The chemical problem at this site on the bacterial inorganic pyrophosphatase Ppa was one of mixed character. Hydrophobic side chains and exposed strand backbone lay among charged groups, so a binder had to cover the greasy parts while leaving the polar ones with partners. Our binder was a 118-residue nanobody. All the structures and effects I describe came from computation, and none from experiment.

The target sequence was: MIEKSQKEFAVEKYQEADLNQTHRFFIGVPQRHPEDDKILILLTDPFSKHKEFYEFSIDSIGHLEEIGTIANEDGESAMQVRVWVKKGMTAIKAKPFIVK

The starting nanobody was: QVQLVESGGGLVQAGGSLRLSCVVSGSIPDVFSIGWYRQAPGKQRELVAAIYLGDIINYVDSVKGRFTISKDNAKKTVYLQMNSLKPEDTADYFCNLKDFDIPGRQVWGQGTQVTVSS

Backbone model:
């Protein structure tokens, strides 16, 4: 994934072995960040009421690919992607918890 | 509801070029991707190129460096520029929109045939 002028080079830069050396992959359902179009939200548990997710800078993503659709027992479905994120970049992981 | 209409397919000799267009109409979702898939006879439909949220672009390995996906937001149109065409690119090409809201949904166009002769 890379939409900017640098991102047209994602095709030329993608090699699985090279990506694994310099990137780490994450799996989830991509969503729009509500305030910053330079941030990708990646849901890791898309059917939960209180969702876990990552926030990645789009500039840190070297490649994105579809990996399929998952469904819950109620017939809801979500489209999963794999994103390779540059090692060494800062990201946010959000995990809900029960307040006791 | 969203509608997708493809155009630009046809017969071309190996080494040639074609440009496919996909016009998007209707109620476009806020969180979506749009792209091109192809299906050759007897094979499963496969991704060719897609533009995802944040303008992240992905290509299947076999078209990298030869095909370019682009969009024109004003015309609500997505293009696939296909250069250096090979006989193995012969297939029906389909435009696809994926709505990433939950539940996930997708819409397909009717397809446009590309035939590359040797």
């Amino acid at each position: 994934m890379i939409e900017k002028s640098q991102k047209e080079f994602a095709v030329e830069k993608y090699q699985e072995a090279d990506l694994n050396q310099t990137h780490r992959f994450f799996i989830g359902v991509p969503q729009r960040h509500p305030e910053d179009d330079k941030i990708l939200i990646l849901l890791t548990d898309p059917f939960s009421k209180h969702k876990e997710f990552y926030e990645f800078s789009i500039d840190s993503i070297g490649h994105l690919e579809e990996i399929g659709t998952i469904a819950n027992e109620d017939g809801e479905s979500a489209m999963q992607v794999r994103v390779w994120v540059k090692k060494g970049m800062t990201a946010i992981k959000a995990k809900p918890f029960i307040v006791k | 509801q969203v509608q997708l209409v493809e155009s630009g397919g046809g017969l071309v000799q190996a080494g040639g070029s074609l440009r496919l267009s996909c016009v998007v109409s209707g109620s476009i979702p806020d969180v979506f991707s749009i792209g091109w898939y192809r299906q050759a006879p007897g094979k499963q439909r496969e991704l060719v190129a897609a533009i995802y949220l944040g303008d992240i672009i992905n290509y299947v390995d076999s078209v990298k460096g030869r095909f370019t996906i682009s969009k024109d937001n004003a015309k609500k149109t997505v293009y696939l520029q296909m250069n250096s065409l090979k006989p193995e690119d012969t297939a029906d090409y389909f435009c696809n929109l994926k709505d990433f809201d939950i539940p996930g949904r997708q819409v397909w166009g009717q397809g446009t045939q590309v035939t590359v002769s040797s």

Residues were numbered sequentially along each chain, without an antibody numbering scheme. In the starting model, the nanobody's CDR1 lay against target Q31 and R32, CDR2 covered a patch around target L64, and CDR3 reached from target P30 to F47. Nanobody Y37, Y52 and K98 converged on target E66. Each mutant was compared with the parent sequence, meaning the best design up to that point.

We began with N to M at position 58, in CDR2, and predicted affinity fell. The asparagine had hydrogen-bonded to the backbone of target L64, whereas the mutant could not be placed reliably on the target. Methionine lacks the amide, so losing that bond was a plausible cause.

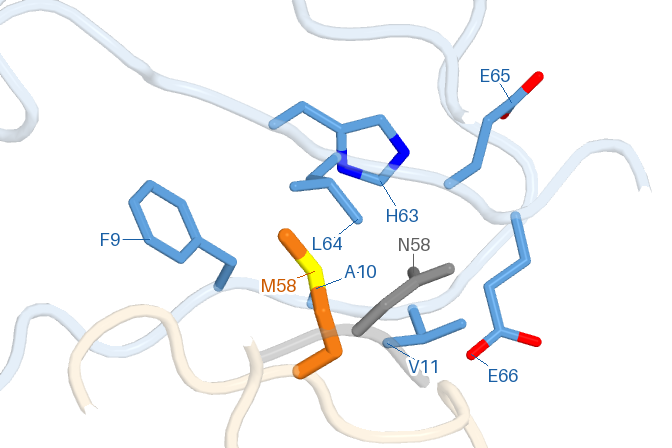
N to M at position 58 near target H63, L64 and E66, with the old side chain gray, the new one orange and target residues blue. The close-ups each come from a single predicted structure, whose polar contacts are dashed; the discussion ignores those that don't recur across predictions.

Changing D to G at position 101, in CDR3, ranked better. The aspartate had only grazed target Q31, and the glycine only grazed target S77 as the binder shifted. Such faint contacts did not explain the gain, though a more flexible loop may have settled more easily. This mutant became the parent sequence.

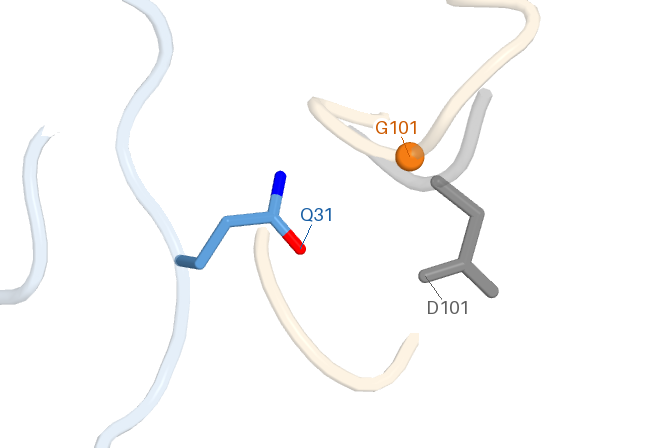
D to G at position 101, with target Q31.

With S to Y at position 33, in CDR1, computed binding went down. The serine had just brushed target E66, and with tyrosine the complex became uncertain. Perhaps the ring was too bulky for a spot where other side chains already met.

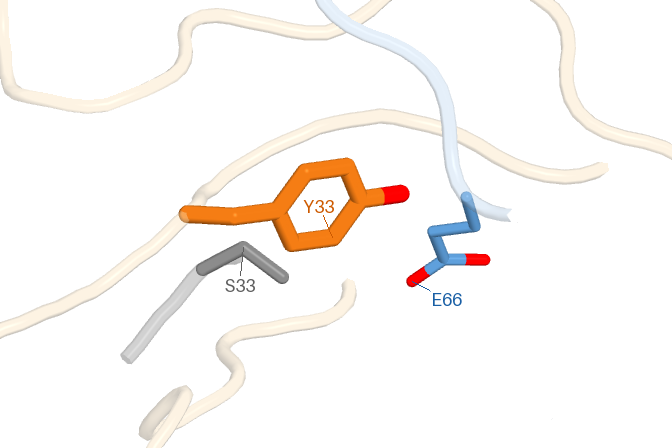
S to Y at position 33, with target E66.

I to M at position 56, in CDR2, was computed to be unfavorable. Isoleucine had rested against target I61 and L64, but methionine gave no dependable binding arrangement. Both are hydrophobic, so the compact, branched shape probably mattered.

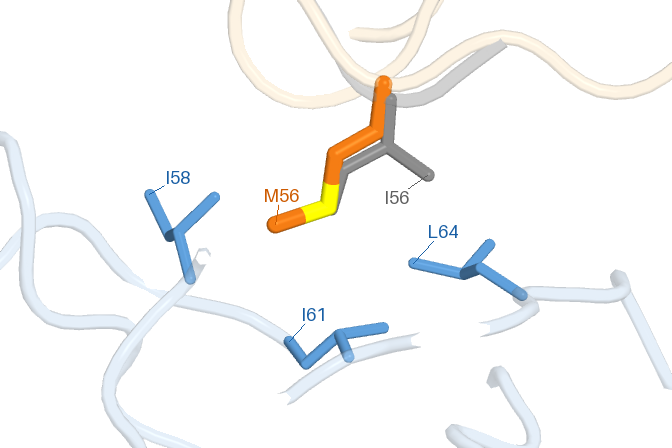
I to M at position 56, overlaid on the parent pose beside target I58, I61 and L64.

For S to G at position 33, predicted affinity was essentially unchanged. The faint touch on target E66 disappeared, while nanobody Q106 picked up contact with target M79. The serine hydroxyl seemed to contribute little, and the parent sequence was kept.

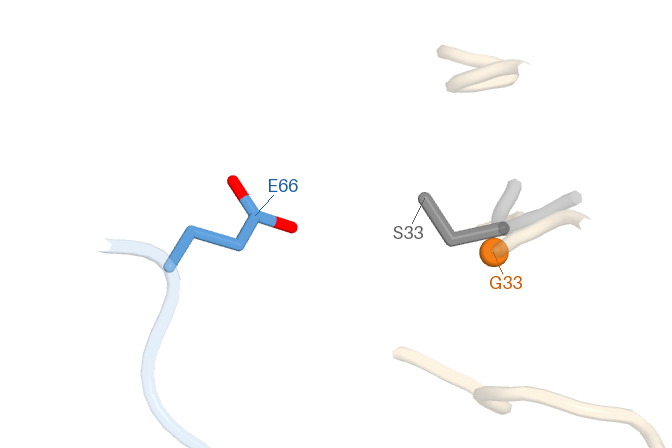
S to G at position 33, with target E66.

Y to V at position 52, in CDR2, ranked worse. Tyrosine had lain against target L64 and E66 and hydrogen-bonded to the latter. Valine has neither that reach nor a hydroxyl, which may be why its complex was poorly defined.

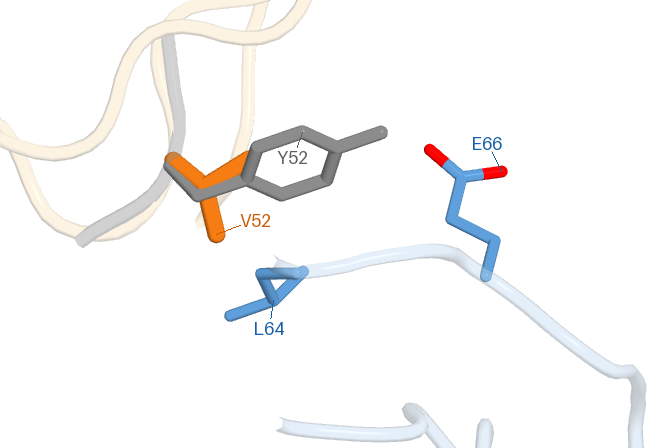
Y to V at position 52, overlaid on the parent pose beside target L64 and E66.

When we changed S to D at position 33, predicted affinity fell. Serine's light contact with target E66 gave way to an unreliable model. A carboxylate near that glutamate would likely be repelled, and the substitutions here together suggested a preference for something small and neutral.

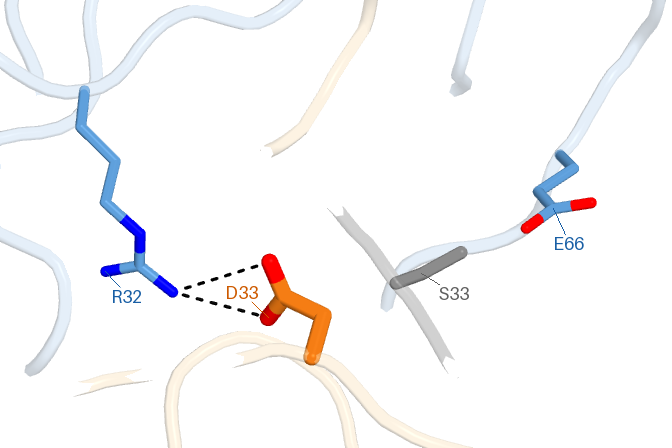
S to D at position 33, with target R32 and E66.

F to L at position 100, in CDR3, ranked far worse. Phenylalanine had covered target P30, M79 and V81, with its backbone hydrogen-bonded to target Q31. No convincing complex emerged with leucine. Since leucine could still offer that backbone bond, the broad aromatic ring was the likelier loss.

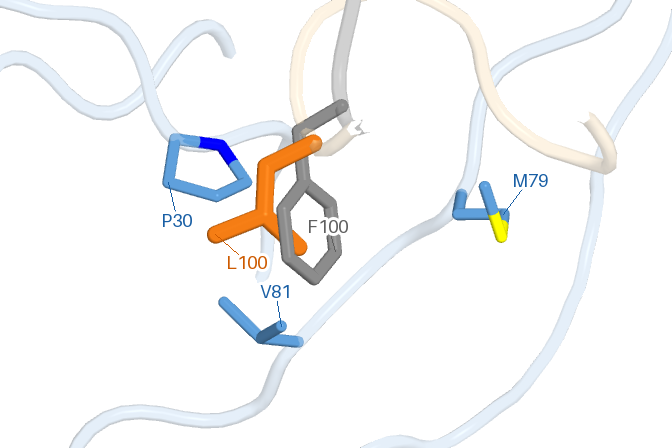
F to L at position 100, overlaid on the parent pose beside target P30, M79 and V81.

Computed binding went down with G to R at position 104, also in CDR3. Glycine had hydrogen-bonded through its backbone to target S77, and the arginine mutant's placement was doubtful. A charged group may have been ill suited to the neighborhood of target M79.

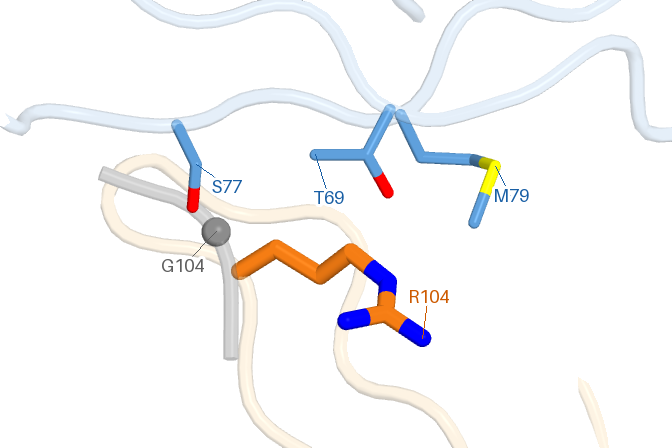
G to R at position 104, with target T69, S77 and M79.

V to L at position 31, in CDR1, was computed to be unfavorable. Valine had nestled against target P30, Q31 and R32, while leucine left the docking unresolved. The longer side chain may not have fitted the arrangement the loop had then.

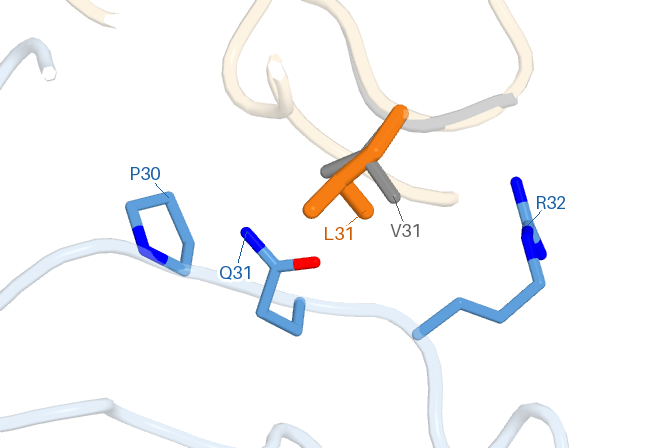
V to L at position 31, overlaid on the parent pose beside target P30, Q31 and R32.

Predicted affinity fell for Y to A at position 52. Alanine removed both the ring that met target L64 and the hydroxyl that bonded to target E66, and no trustworthy complex remained. As with valine, the two losses could not be separated.

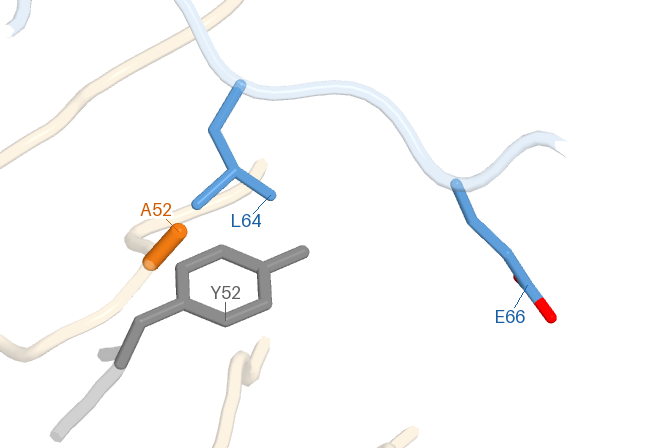
Y to A at position 52, with target L64 and E66.

With G to L at position 104, predicted affinity rose sharply. Leucine kept the backbone-to-backbone hydrogen bond with target S77 and added nonpolar contact with target M79. The binder also shifted: its F32 met target P30 and its I56 met target H63, while its V31 left target Q31 and R32 and its L53 left target P30. I inferred that this spot welcomed hydrophobic bulk, which put arginine's trouble down to charge or shape, though the rearrangement may have contributed too. This became the parent sequence.

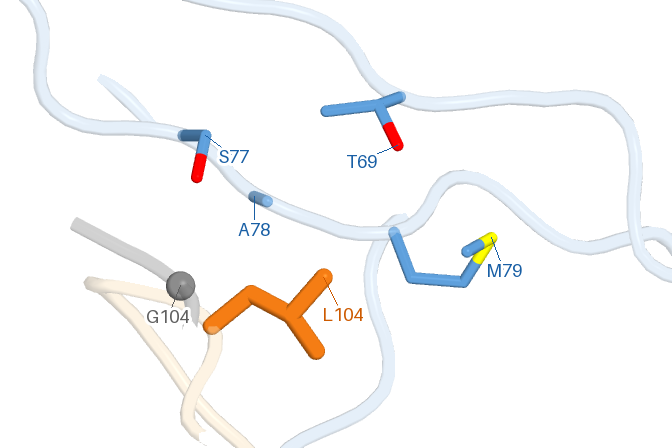
G to L at position 104, with target T69, S77, A78 and M79.

Y to L at position 52 ranked much worse. Leucine still touched target L64 and E66, but could not hydrogen-bond to the glutamate. In the shifted complex, nanobody S33 bonded to target E66 instead, yet nanobody D30 lost its backbone bond to target R32 and nanobody F32 left target P30. Together with valine and alanine, this suggested that aliphatic contact could not replace tyrosine's ring and hydroxyl.

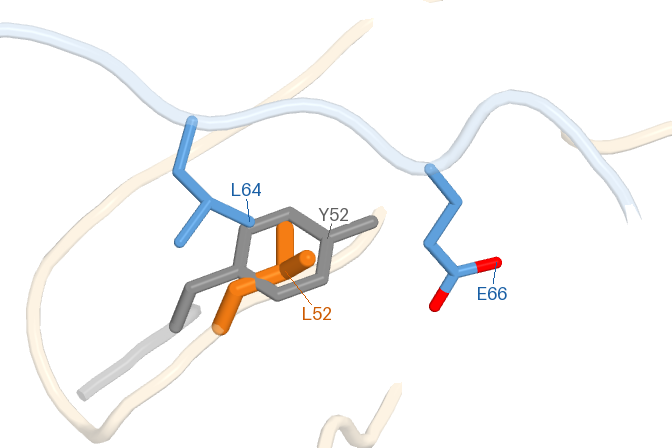
Y to L at position 52, with target L64 and E66.

For L to P at position 104, computed binding went down steeply. Proline lay against target S77, A78 and M79, but the backbone hydrogen bond to S77 was gone, as would be expected for a residue without an amide hydrogen. The binder moved, restoring the target contacts of its V31 but losing others, including the bond from its Y37 to target E66. Hydrophobicity alone was apparently not enough here.

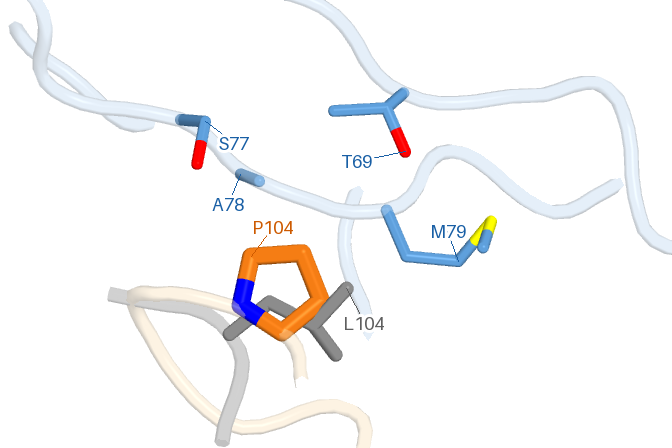
L to P at position 104, with target T69, S77, A78 and M79.

D to N at position 30, in CDR1, was computed to be favorable. Aspartate had made a salt bridge, a packing contact and a backbone hydrogen bond with target R32. Asparagine kept only the backbone bond, in a shifted pose, so these contacts did not account for the gain. Removing a negative charge near target D37 was one possible reason. We carried the mutation forward.

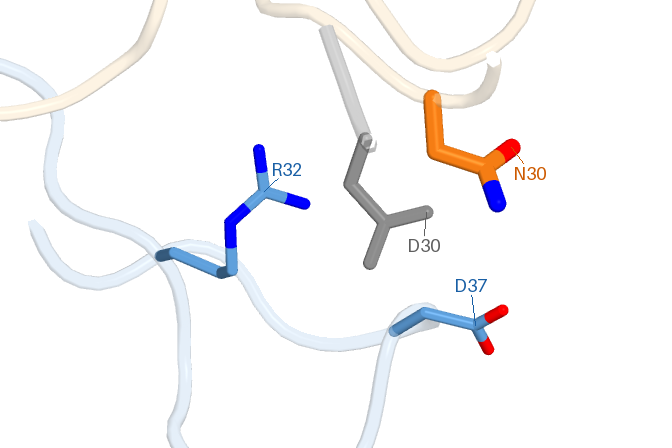
D to N at position 30, with target R32 and D37.

Predicted affinity rose with D to V at position 55, in CDR2. The aspartate had had no consistent partner, and valine just reached target I58, while nanobody K98 regained its salt bridge with target E66. A nonpolar group may have suited this hydrophobic edge better, although so light a contact was thin evidence. This mutation was kept as well.

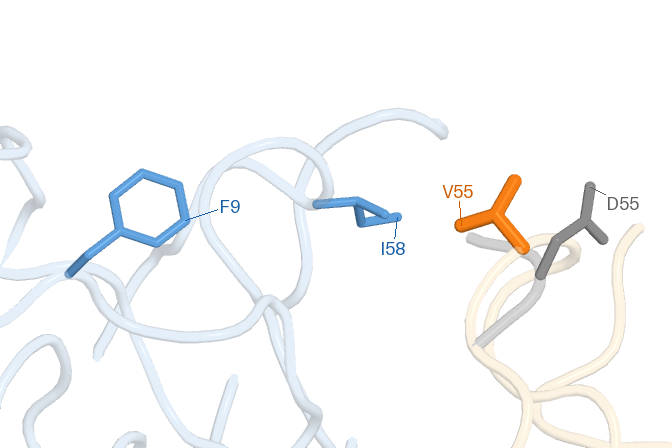
D to V at position 55, with target F9 and I58.

That mutant was the best design overall, combining N30, V55, G101 and L104. It ranked far better than the start, and its interface was predicted with confidence.

Its sequence was: QVQLVESGGGLVQAGGSLRLSCVVSGSIPNVFSIGWYRQAPGKQRELVAAIYLGVIINYVDSVKGRFTISKDNAKKTVYLQMNSLKPEDTADYFCNLKDFGIPLRQVWGQGTQVTVSS

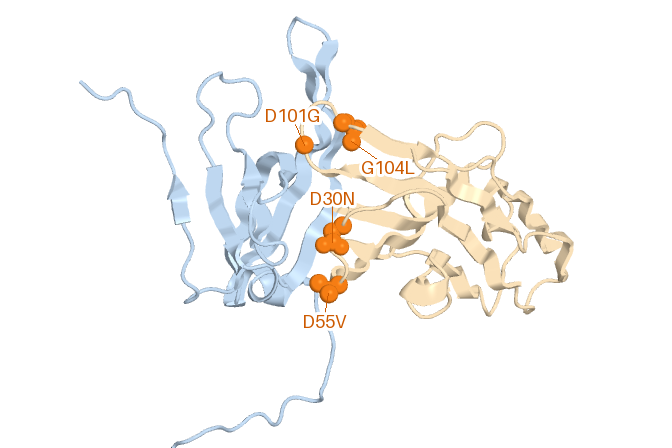
The final complex, with the target pale blue, the nanobody pale orange and side chains that differed from the start as orange spheres.

So what did this target want? The predictions favored an aromatic ring at nanobody position 100, over target P30, and tyrosine at 52, spanning target L64 and E66. At 104 they favored a hydrophobic side chain against target M79, on a backbone still able to bond to target S77. They preferred branched isoleucine at 56, the hydrogen-bonding asparagine at 58 and a small neutral residue at 33. Valine beat leucine at 31, though only tested before a later shift in pose. In the final model, nanobody F32, L53 and I102 added hydrophobic contact, Y37 and K98 served target E66, and D99 paired with target R32, but none of these was tested by mutation.

The predictions disfavored aliphatic replacements for the two aromatics, methionine at 56 or 58, bulk or negative charge at 33, and arginine or proline at 104. They also favored giving up the aspartates at 30, 55 and 101 for neutral residues, even where that cost a salt bridge.